Researcher: How does an antibody grip a surface where oily side chains sit among acids, amides and histidines? It has to cover the former without stranding the latter away from water. That is the problem at this site on a PRD domain-containing protein from Peribacillus simplex.

Target: MKAMLELNHKEVKQIILKSDDEEKCREILNRLQLFITENEMQPTDVQWLSLVSHVSAMVDRSVNGEVIQGFHASLFSEVSHASIEMAEKVCGWITRLHEDEKYLLSIHFENIKNNKQ

Starting antibody Fv: VH: DVQLQESGPSLVKPSQTLSLTCSVTGDSDLITILSWIRKFPGNRLEYMGYVTYFGKSGYNPSLKSRISITRDTSKNQYYLDLNSVTTEDTATYYCANVNLDYWGQGTLVTVSA VL: DIVLTQSPATLSVTPGNSVSLSCRASQSIDNRLHWYQQKSHESPRLLIKFASIRDSGIPSRFSGSGSGTDFTLSINSVETEDFGMYFCQQSYEELLTFGGGTKLEIK

Modelled complex:
């Protein structure tokens, strides 16, 4: 678990190398790693890689000026307020994201939260 | 990068159930909500409904009594069942993500005696 | 349901000329209107999102405008690969709806 969270892990390094701005991607993923640790979250290896891949794509959209297509927020009514709030904080680290980004990201936090049922 | 692929019968008889599968390969994490859309002969598009990552489904009211959209997360597969079909259900069926920016290639289903 | 009405149903144009396609919503949908292109035997391709934002890789000759109920897709200097069907789609409600389409064909 802890070794996977480090950005030097093989699979995380591959995601960073493929990003459109490696330095910015690494900066944001460092913050994400600390955020996960500070909030005592325990993602599985698969959940962590999925989250890293998603956040890397958010950074790419920011760098390229791309915006996700819209959807209605009610599609995410099953996601807890806490998970949306965590997603909103992470989205706040990245400029020029559409307001709906928090809903897509919130799925990842909701999945991690459900590990503790 | 993600790929969506529809599969199932190309011919279904009236009154039967049309059953289709959408298989997701590649970066399946890009698919958080899966939608089904169909295109009728004459180029009209109809949004049929969706299933969310957590299993909630929503359907077009015109299909609500006949439609079921479900998922199997262990197989990265999504399913469309449309009951009691008629010739008016002849269409090309697509699966797509919530944003409708990733689409399958589509599969033509003909409903005929 | 939100009805999207596209006009004209068919638009004939000589390559090199510019055209505008209309989409009108039955109620205000703010800027939650998106445009798709579909060529024969292909899946729909997203062109414009949120009324005016081009999707990645879409040529600059495509532009969108409008808000509320009236929306326009403009194609400056139409190229031969642009011929096909064009659909608008709203994401204001959970139930997504599409316009009836405009066929862009060679004059």
């Amino acid at each position: 678990m802890k070794a996977m969270l480090e950005l030097n892990h093989k699979e995380v390094k591959q995601i960073i190398l493929k990003s459109d701005d490696e330095e910015k991607c690494r900066e944001i993923l460092n913050r994400l790693q600390l955020f996960i640790t500070e909030n005592e979250m325990q993602p599985t290896d698969v959940q962590w890689l999925s989250l890293v891949s998603h956040v890397s794509a958010m950074v790419d959209r920011s760098v390229n000026g791309e915006v996700i297509q819209g959807f209605h927020a009610s599609l995410f009514s099953e996601v807890s307020h806490a998970s949306i709030e965590m997603a909103e904080k992470v989205c706040g680290w990245i400029t020029r994201l559409h307001e709906d980004e928090k809903y897509l990201l919130s799925i990842h936090f909701e999945n991690i939260k459900n590990n503790k049922q | 990068d993600v790929q969506l692929q529809e599969s199932g019968p190309s011919l279904v008889k009236p009154s039967q159930t049309l059953s289709l599968t959408c298989s997701v390969t590649g970066d399946s994490d890009l698919i958080t909500i899966l939608s089904w859309i169909r295109k009728f002969p004459g180029n009209r598009l109809e949004y049929m409904g969706y299933v969310t990552y957590f299993g909630k489904s929503g359907y077009n009211p015109s299909l609500k009594s006949r439609i079921s959209i479900t998922r199997d997360t262990s197989k990265n597969q999504y399913y469309l069942d449309l009951n009691s079909v008629t010739t008016e259900d002849t269409a090309t069926y697509y699966c797509a993500n919530v944003n409708l920016d990733y689409w399958g290639q589509g599969t033509l289903v003909t409903v005929s005696a | 349901d939100i009805v999207l009405t596209q006009s004209p149903a068919t638009l004939s144009v000589t390559p090199g000329n510019s055209v505008s396609l209309s989409c009108r919503a039955s109620q205000s949908i703010d800027n939650r209107l998106h445009w798709y292109q579909q060529k024969s035997h292909e899946s729909p391709r997203l062109l414009i999102k949120f009324a005016s934002i081009r999707d990645s890789g879409i040529p600059s000759r495509f532009s969108g405008s409008g808000s509320g109920t009236d929306f326009t897709l403009s194609i400056n200097s139409v190229e031969t690969e642009d011929f096909g069907m064009y659909f608008c789609q709203q994401s204001y409600e959970e139930l997504l709806t599409f316009g009836g389409g405009t066929k862009l064909e060679i004059k």

Modeller: The site spans helices and loops, so exposed backbone needs partners too. All structures and binding changes here are computed predictions, not observations. Residues are numbered sequentially along each chain, not by an antibody convention.

Researcher: Would heavy-chain T32L with F54R be a gain or a loss for binding?

Modeller: A large predicted loss, so the starting design stays. Heavy-chain L32 rests against target I107, and R54 forms a salt bridge with target E110. But the old phenylalanine's packing against I107 and E110 goes, as do neighbouring hydrogen bonds to target N111 and E78. A charge pair seems poor compensation.

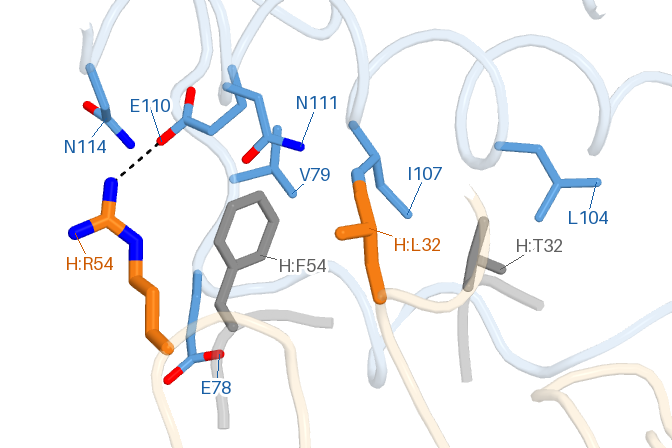
Heavy-chain F54R and T32L near target E78, L104, I107 and E110, with old side chains gray, new ones orange and target residues blue. Here and below, any dashes link polar atoms that lie close in one sampled model; some don't hold up in repeat predictions, and the text doesn't count them.

Researcher: I can only afford variants that improve binding. Does heavy-chain T52R with V98Y qualify?

Modeller: It qualifies; predicted binding goes up, and both swaps carry forward. In CDR-H2, T52 hydrogen-bonds to target E78, whereas the longer arginine bonds to target S77 and the S74 backbone while lying against L75. In CDR-H3, Y98 keeps valine's contact with target F71 and adds L75. Some other polar contacts go, but fuller coverage of that leucine may outweigh them.

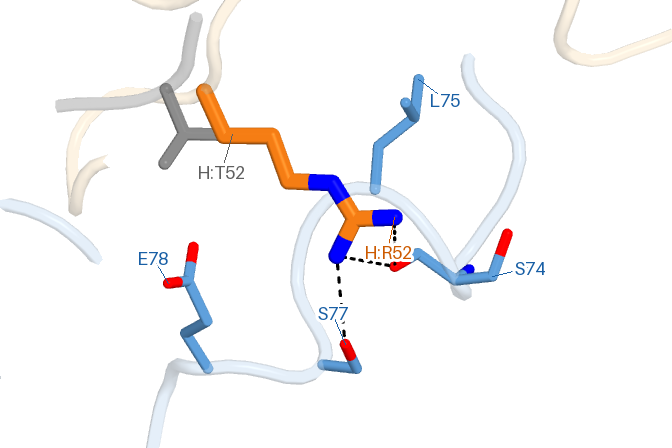
Heavy-chain T52R beside target S74, L75, S77 and E78.

Researcher: Does heavy-chain R52T with N99S bind more strongly than the best design so far?

Modeller: No, modelled binding weakens sharply, and neither swap stays. Threonine gives up the arginine's hydrogen bonds and only grazes target L75 and E78. In CDR-H3, S99 stays against target Q69 and adds a bond to it through its own backbone, apparently too little in return.

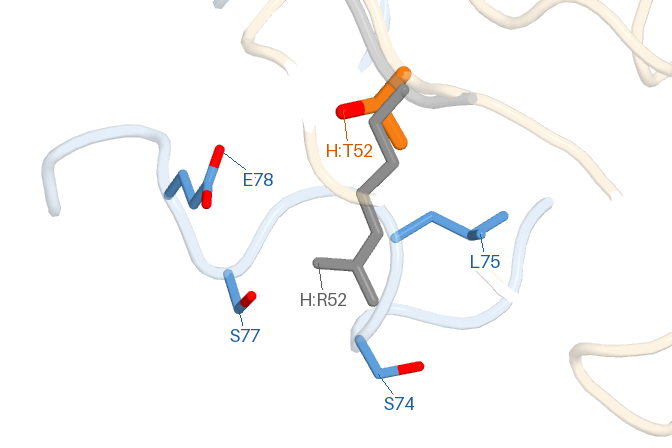
Heavy-chain R52T beside target S74, L75, S77 and E78.

Researcher: Should heavy-chain T32V with light-chain I53T count as a gain-of-binding variant?

Modeller: Yes, it is predicted to gain binding and becomes the best design so far. In CDR-H1, valine replaces threonine's hydroxyl with a methyl, keeping target L104 and I107 and adding F76. Light-chain residue 53 has no lasting target contact before or after. A better match to an oily patch is the likelier explanation, though the trial doesn't separate the swaps.

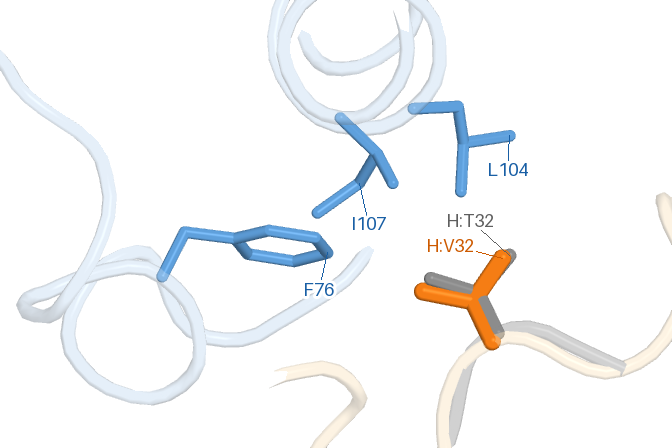
Heavy-chain T32V among target F76, L104 and I107.

Researcher: What happens to binding with heavy-chain R52T and light-chain E93K?

Modeller: It is expected to go down, so the pair is dropped. Threonine again loses the bonds to target S74 and S77. In CDR-L3, the backbone of E93 bonds to target H72, which K93 only brushes. Either loss could contribute.

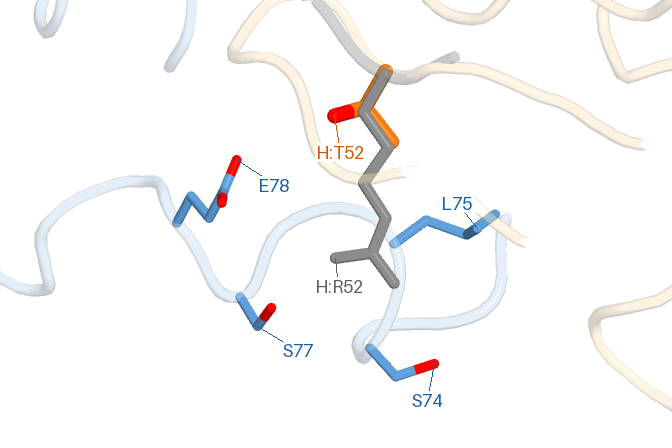
Heavy-chain R52T with target S74, L75, S77 and E78.

Researcher: What would you expect heavy-chain F54Y with light-chain E93H to do to binding, if anything?

Modeller: Weaken it greatly, by prediction, so neither is kept. Heavy-chain F54 lies against target E78, V79, I107, E110 and N111, and light-chain E93 bonds to target H72. An added hydroxyl might be hard to fit around that ring, but the variant cannot be placed reliably, so no new contacts explain the result.

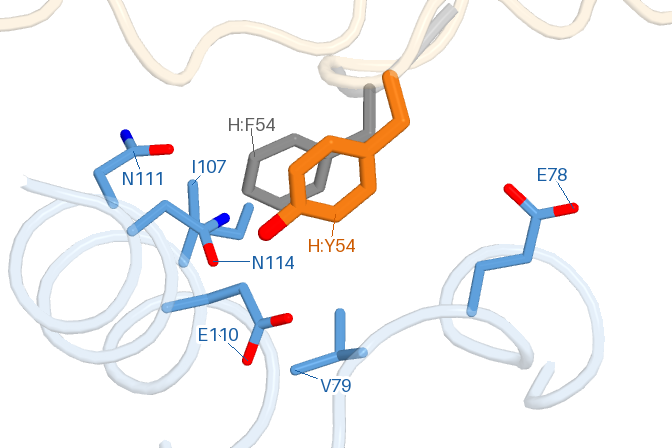
Heavy-chain F54Y with target E78, V79, I107, E110 and N111.

Researcher: Would heavy-chain V32Y with light-chain E94M be a gain or a loss?

Modeller: A predicted loss, and both are set aside. Heavy-chain Y32 gains hydrogen bonds to target H54 and H108 but loses valine's contact with F76. Light-chain M94 still touches target H72 and L75 but lacks glutamate's bond to S74. The ring may fit the oily patch less well, or that missing bond may matter.

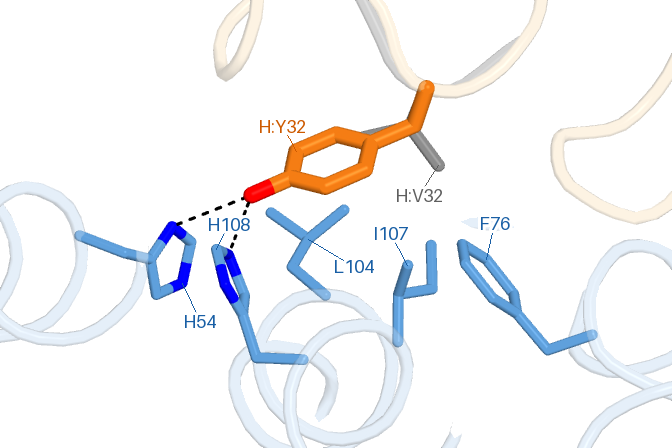
Heavy-chain V32Y among target H54, F76, L104, I107 and H108.

Researcher: Does heavy-chain F54D with G55Q earn a place in my budget?

Modeller: It doesn't; computed binding falls steeply. Aspartate loses the ring's broad contact and brings negative charge toward target E78 and E110, which probably repel it. Heavy-chain Q55 loses even glycine's faint contact with E78. The antibody shifts, breaking bonds to target S74, S77 and N111.

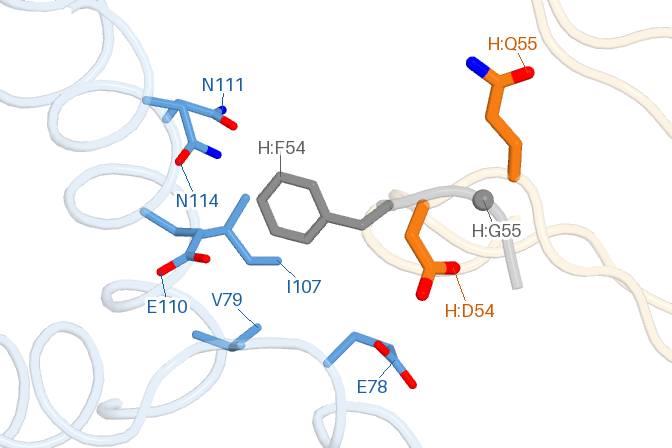
Heavy-chain F54D and G55Q near target E78, V79, I107 and E110.

Researcher: Does heavy-chain D29Y with Y50V bring stronger binding than the best design so far?

Modeller: No, predicted binding is much weaker, so neither stays. Heavy-chain D29 hydrogen-bonds to target H54 and H108, while tyrosine merely leans on target S53 and H54. Heavy-chain V50 appears too short to reach target L75 as Y50 does. Polar pairing and hydrophobic cover go together, so the blame can't be divided.

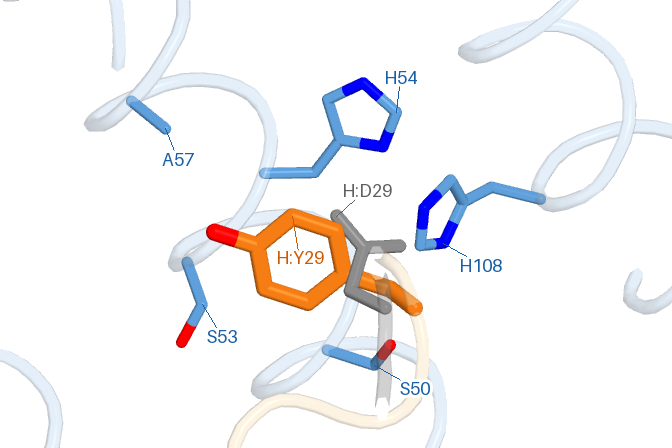
Heavy-chain D29Y near target S50, S53, H54 and H108.

Researcher: Is heavy-chain R52T with light-chain L96F a gain-of-binding variant?

Modeller: No, it loses binding in the model and is discarded. Threonine keeps contact with target L75 this time, but not the bonds to S74 and S77. Light-chain residue 96 makes no consistent target contact in either form, which points toward those bonds as the cost.

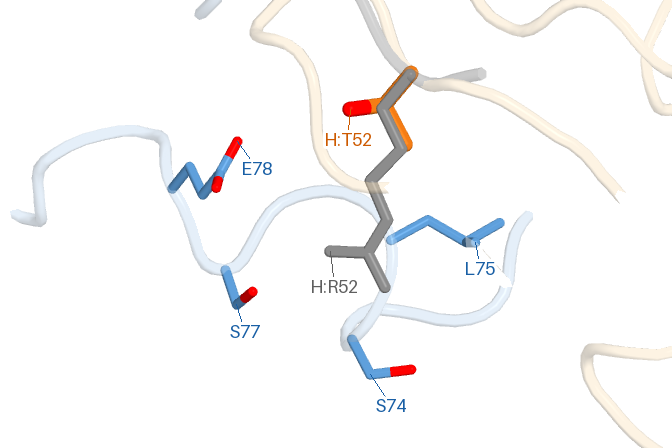
Heavy-chain R52T alongside target S74, L75, S77 and E78.

Researcher: What happens with heavy-chain I33N and Y53F?

Modeller: Predicted binding drops a long way, so the original residues stay. Heavy-chain I33 covers target L75 and F76, while Y53 touches target I107 and hydrogen-bonds to N111. The swaps make an oily contact polar and remove a hydroxyl. Both could hurt, but without a dependable pose for the variant this is only chemical inference.

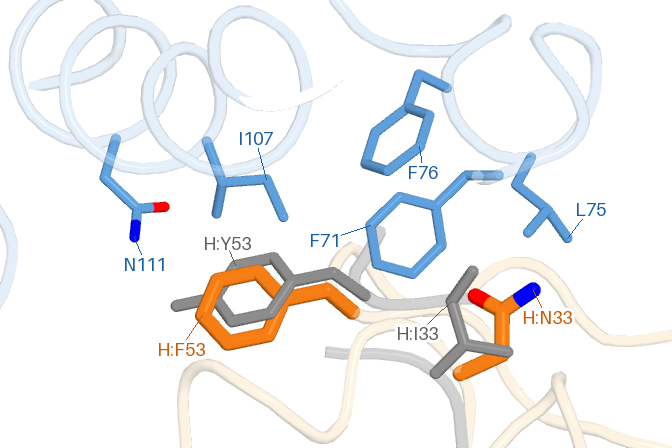
Heavy-chain Y53F and I33N with target F71, L75, F76, I107 and N111.

Researcher: What do you expect from heavy-chain R52N with light-chain F50M?

Modeller: I expect much weaker binding, and neither carries forward. Asparagine only skims target E78, abandoning arginine's hold on S74, L75 and S77. In CDR-L2, methionine loses the ring's contact with target Q69. Some heavy-chain packing on target L104 and I107 goes too, suggesting a wider loosening.

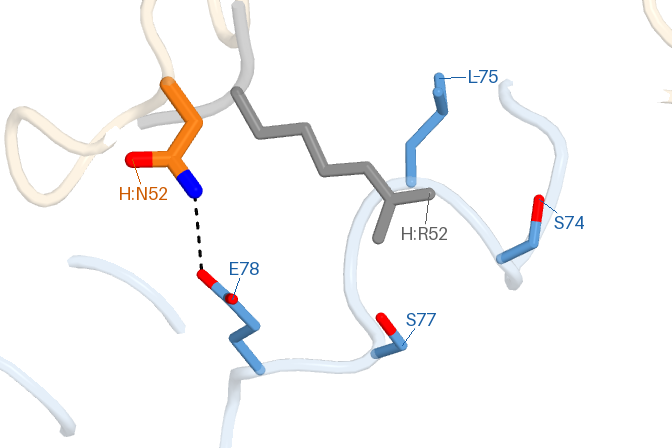
Heavy-chain R52N beside target S74, L75, S77 and E78.

Researcher: Is heavy-chain I33V with N99Y a gain or a loss?

Modeller: A computed loss, so the pair is left behind. Heavy-chain Y99 extends from target Q69 to G70 and F71 and bonds to the G70 backbone. But heavy-chain V33, one carbon smaller than isoleucine, loses target F76 and hardly reaches L75. That may outweigh the added contacts.

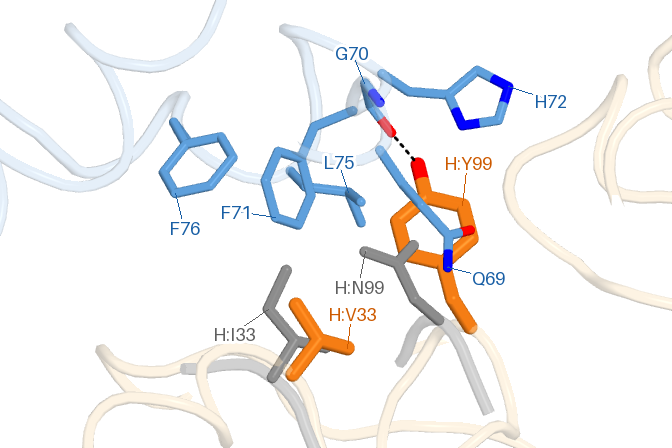
Heavy-chain N99Y and I33V with target Q69, G70, F71, L75 and F76.

Researcher: Does heavy-chain D29T with Y53S qualify for the budget?

Modeller: It doesn't; predicted binding goes far down. The swaps remove the carboxylate that pairs with target H54 and H108 and the ring that meets target I107 and N111. The variant's placement is too uncertain to say what replaces those contacts.

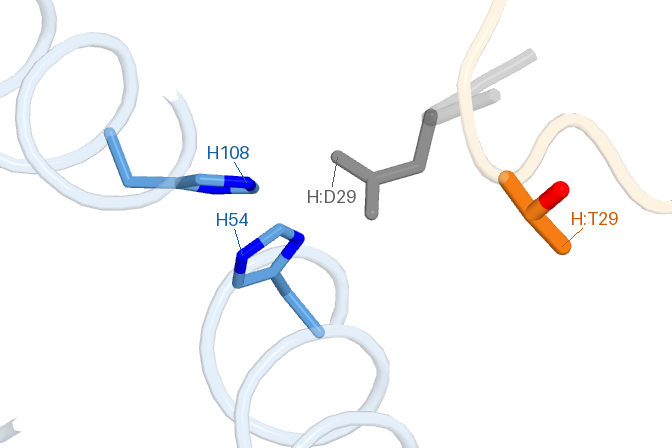
Heavy-chain D29T near target H54 and H108, with the variant laid onto the earlier design's pose.

Researcher: Does heavy-chain F54M with D101G bind more strongly than the best design so far?

Modeller: No, modelled binding weakens greatly, and both are dropped. Methionine keeps target E78, E110 and N111 but misses the oily V79 and I107. Heavy-chain G101 loses a marginal contact with target Q69. The antibody moves, gaining salt bridges to target R61 and E78 while shedding packing on L75, L104 and I107. Again, charge pairs seem not to replace hydrophobic fit.

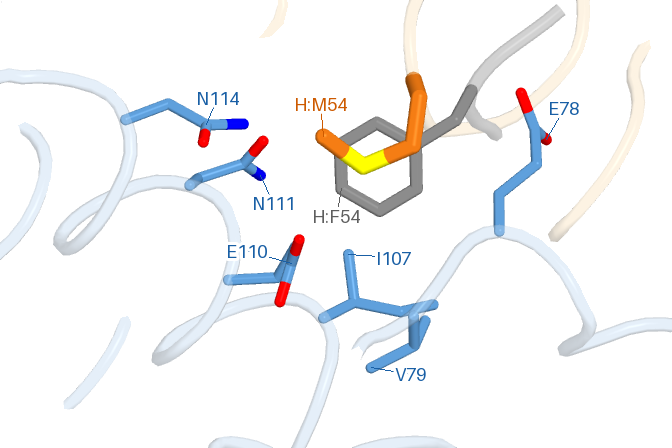
Heavy-chain F54M among target E78, V79, I107, E110 and N111.

Researcher: Should heavy-chain N99L with light-chain E93K be considered a gain-of-binding variant?

Modeller: Yes, it gains predicted binding, and both swaps are kept. Where asparagine touches only target Q69, leucine also covers G70 and F71, and heavy-chain V32, I33 and Y98 close in on F71. Light-chain K93 loses the backbone bond to target H72, and heavy-chain D29 loses its bond to target H54. Burying F71 plausibly drives the gain, though neither swap is tested alone.

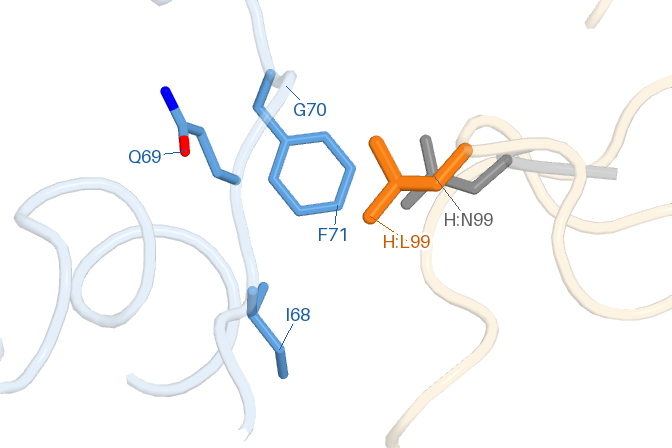
Heavy-chain N99L beside target I68, Q69, G70 and F71.

Researcher: Which design comes out best overall?

Modeller: That one, with heavy-chain T32V, T52R, V98Y and N99L and light-chain I53T and E93K. It is predicted to bind far better than the start, with a confidently modelled interface.

Final design: VH: DVQLQESGPSLVKPSQTLSLTCSVTGDSDLIVILSWIRKFPGNRLEYMGYVRYFGKSGYNPSLKSRISITRDTSKNQYYLDLNSVTTEDTATYYCANYLLDYWGQGTLVTVSA VL: DIVLTQSPATLSVTPGNSVSLSCRASQSIDNRLHWYQQKSHESPRLLIKFASTRDSGIPSRFSGSGSGTDFTLSINSVETEDFGMYFCQQSYKELLTFGGGTKLEIK

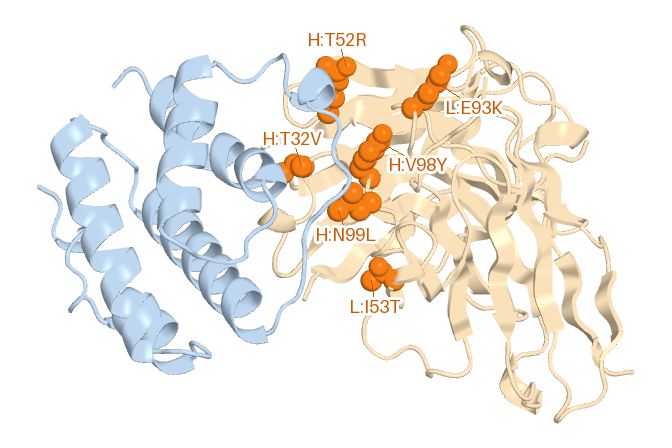
The whole final complex, with the target pale blue, the binder pale orange and side chains that differ from the start as orange spheres.

Researcher: What does this target want from a binder?

Modeller: Since the swaps come in pairs, preferences at single positions are inferences. The predictions favor close hydrophobic cover of target F71, L75, F76, L104 and I107. On the heavy chain, that means compact valine at 32, isoleucine at 33, leucine at 99, tyrosines at 50 and 98, and phenylalanine at 54, which also reaches target V79.

Around that core, they favor polar groups that reach their partners: heavy-chain R52 to target S77 and the S74 backbone, heavy-chain Y53 to target N111, heavy-chain D29 to target S50 or the nearby histidines, and light-chain E94 to target S74. Light-chain F50 supplies a ring against target Q69.

On the heavy chain, the predictions argue against shortening R52, replacing F54, putting leucine or tyrosine at 32, and trimming I33, Y50 or Y53. They also discourage giving up hydrophobic packing for a new salt bridge or hydrogen bond.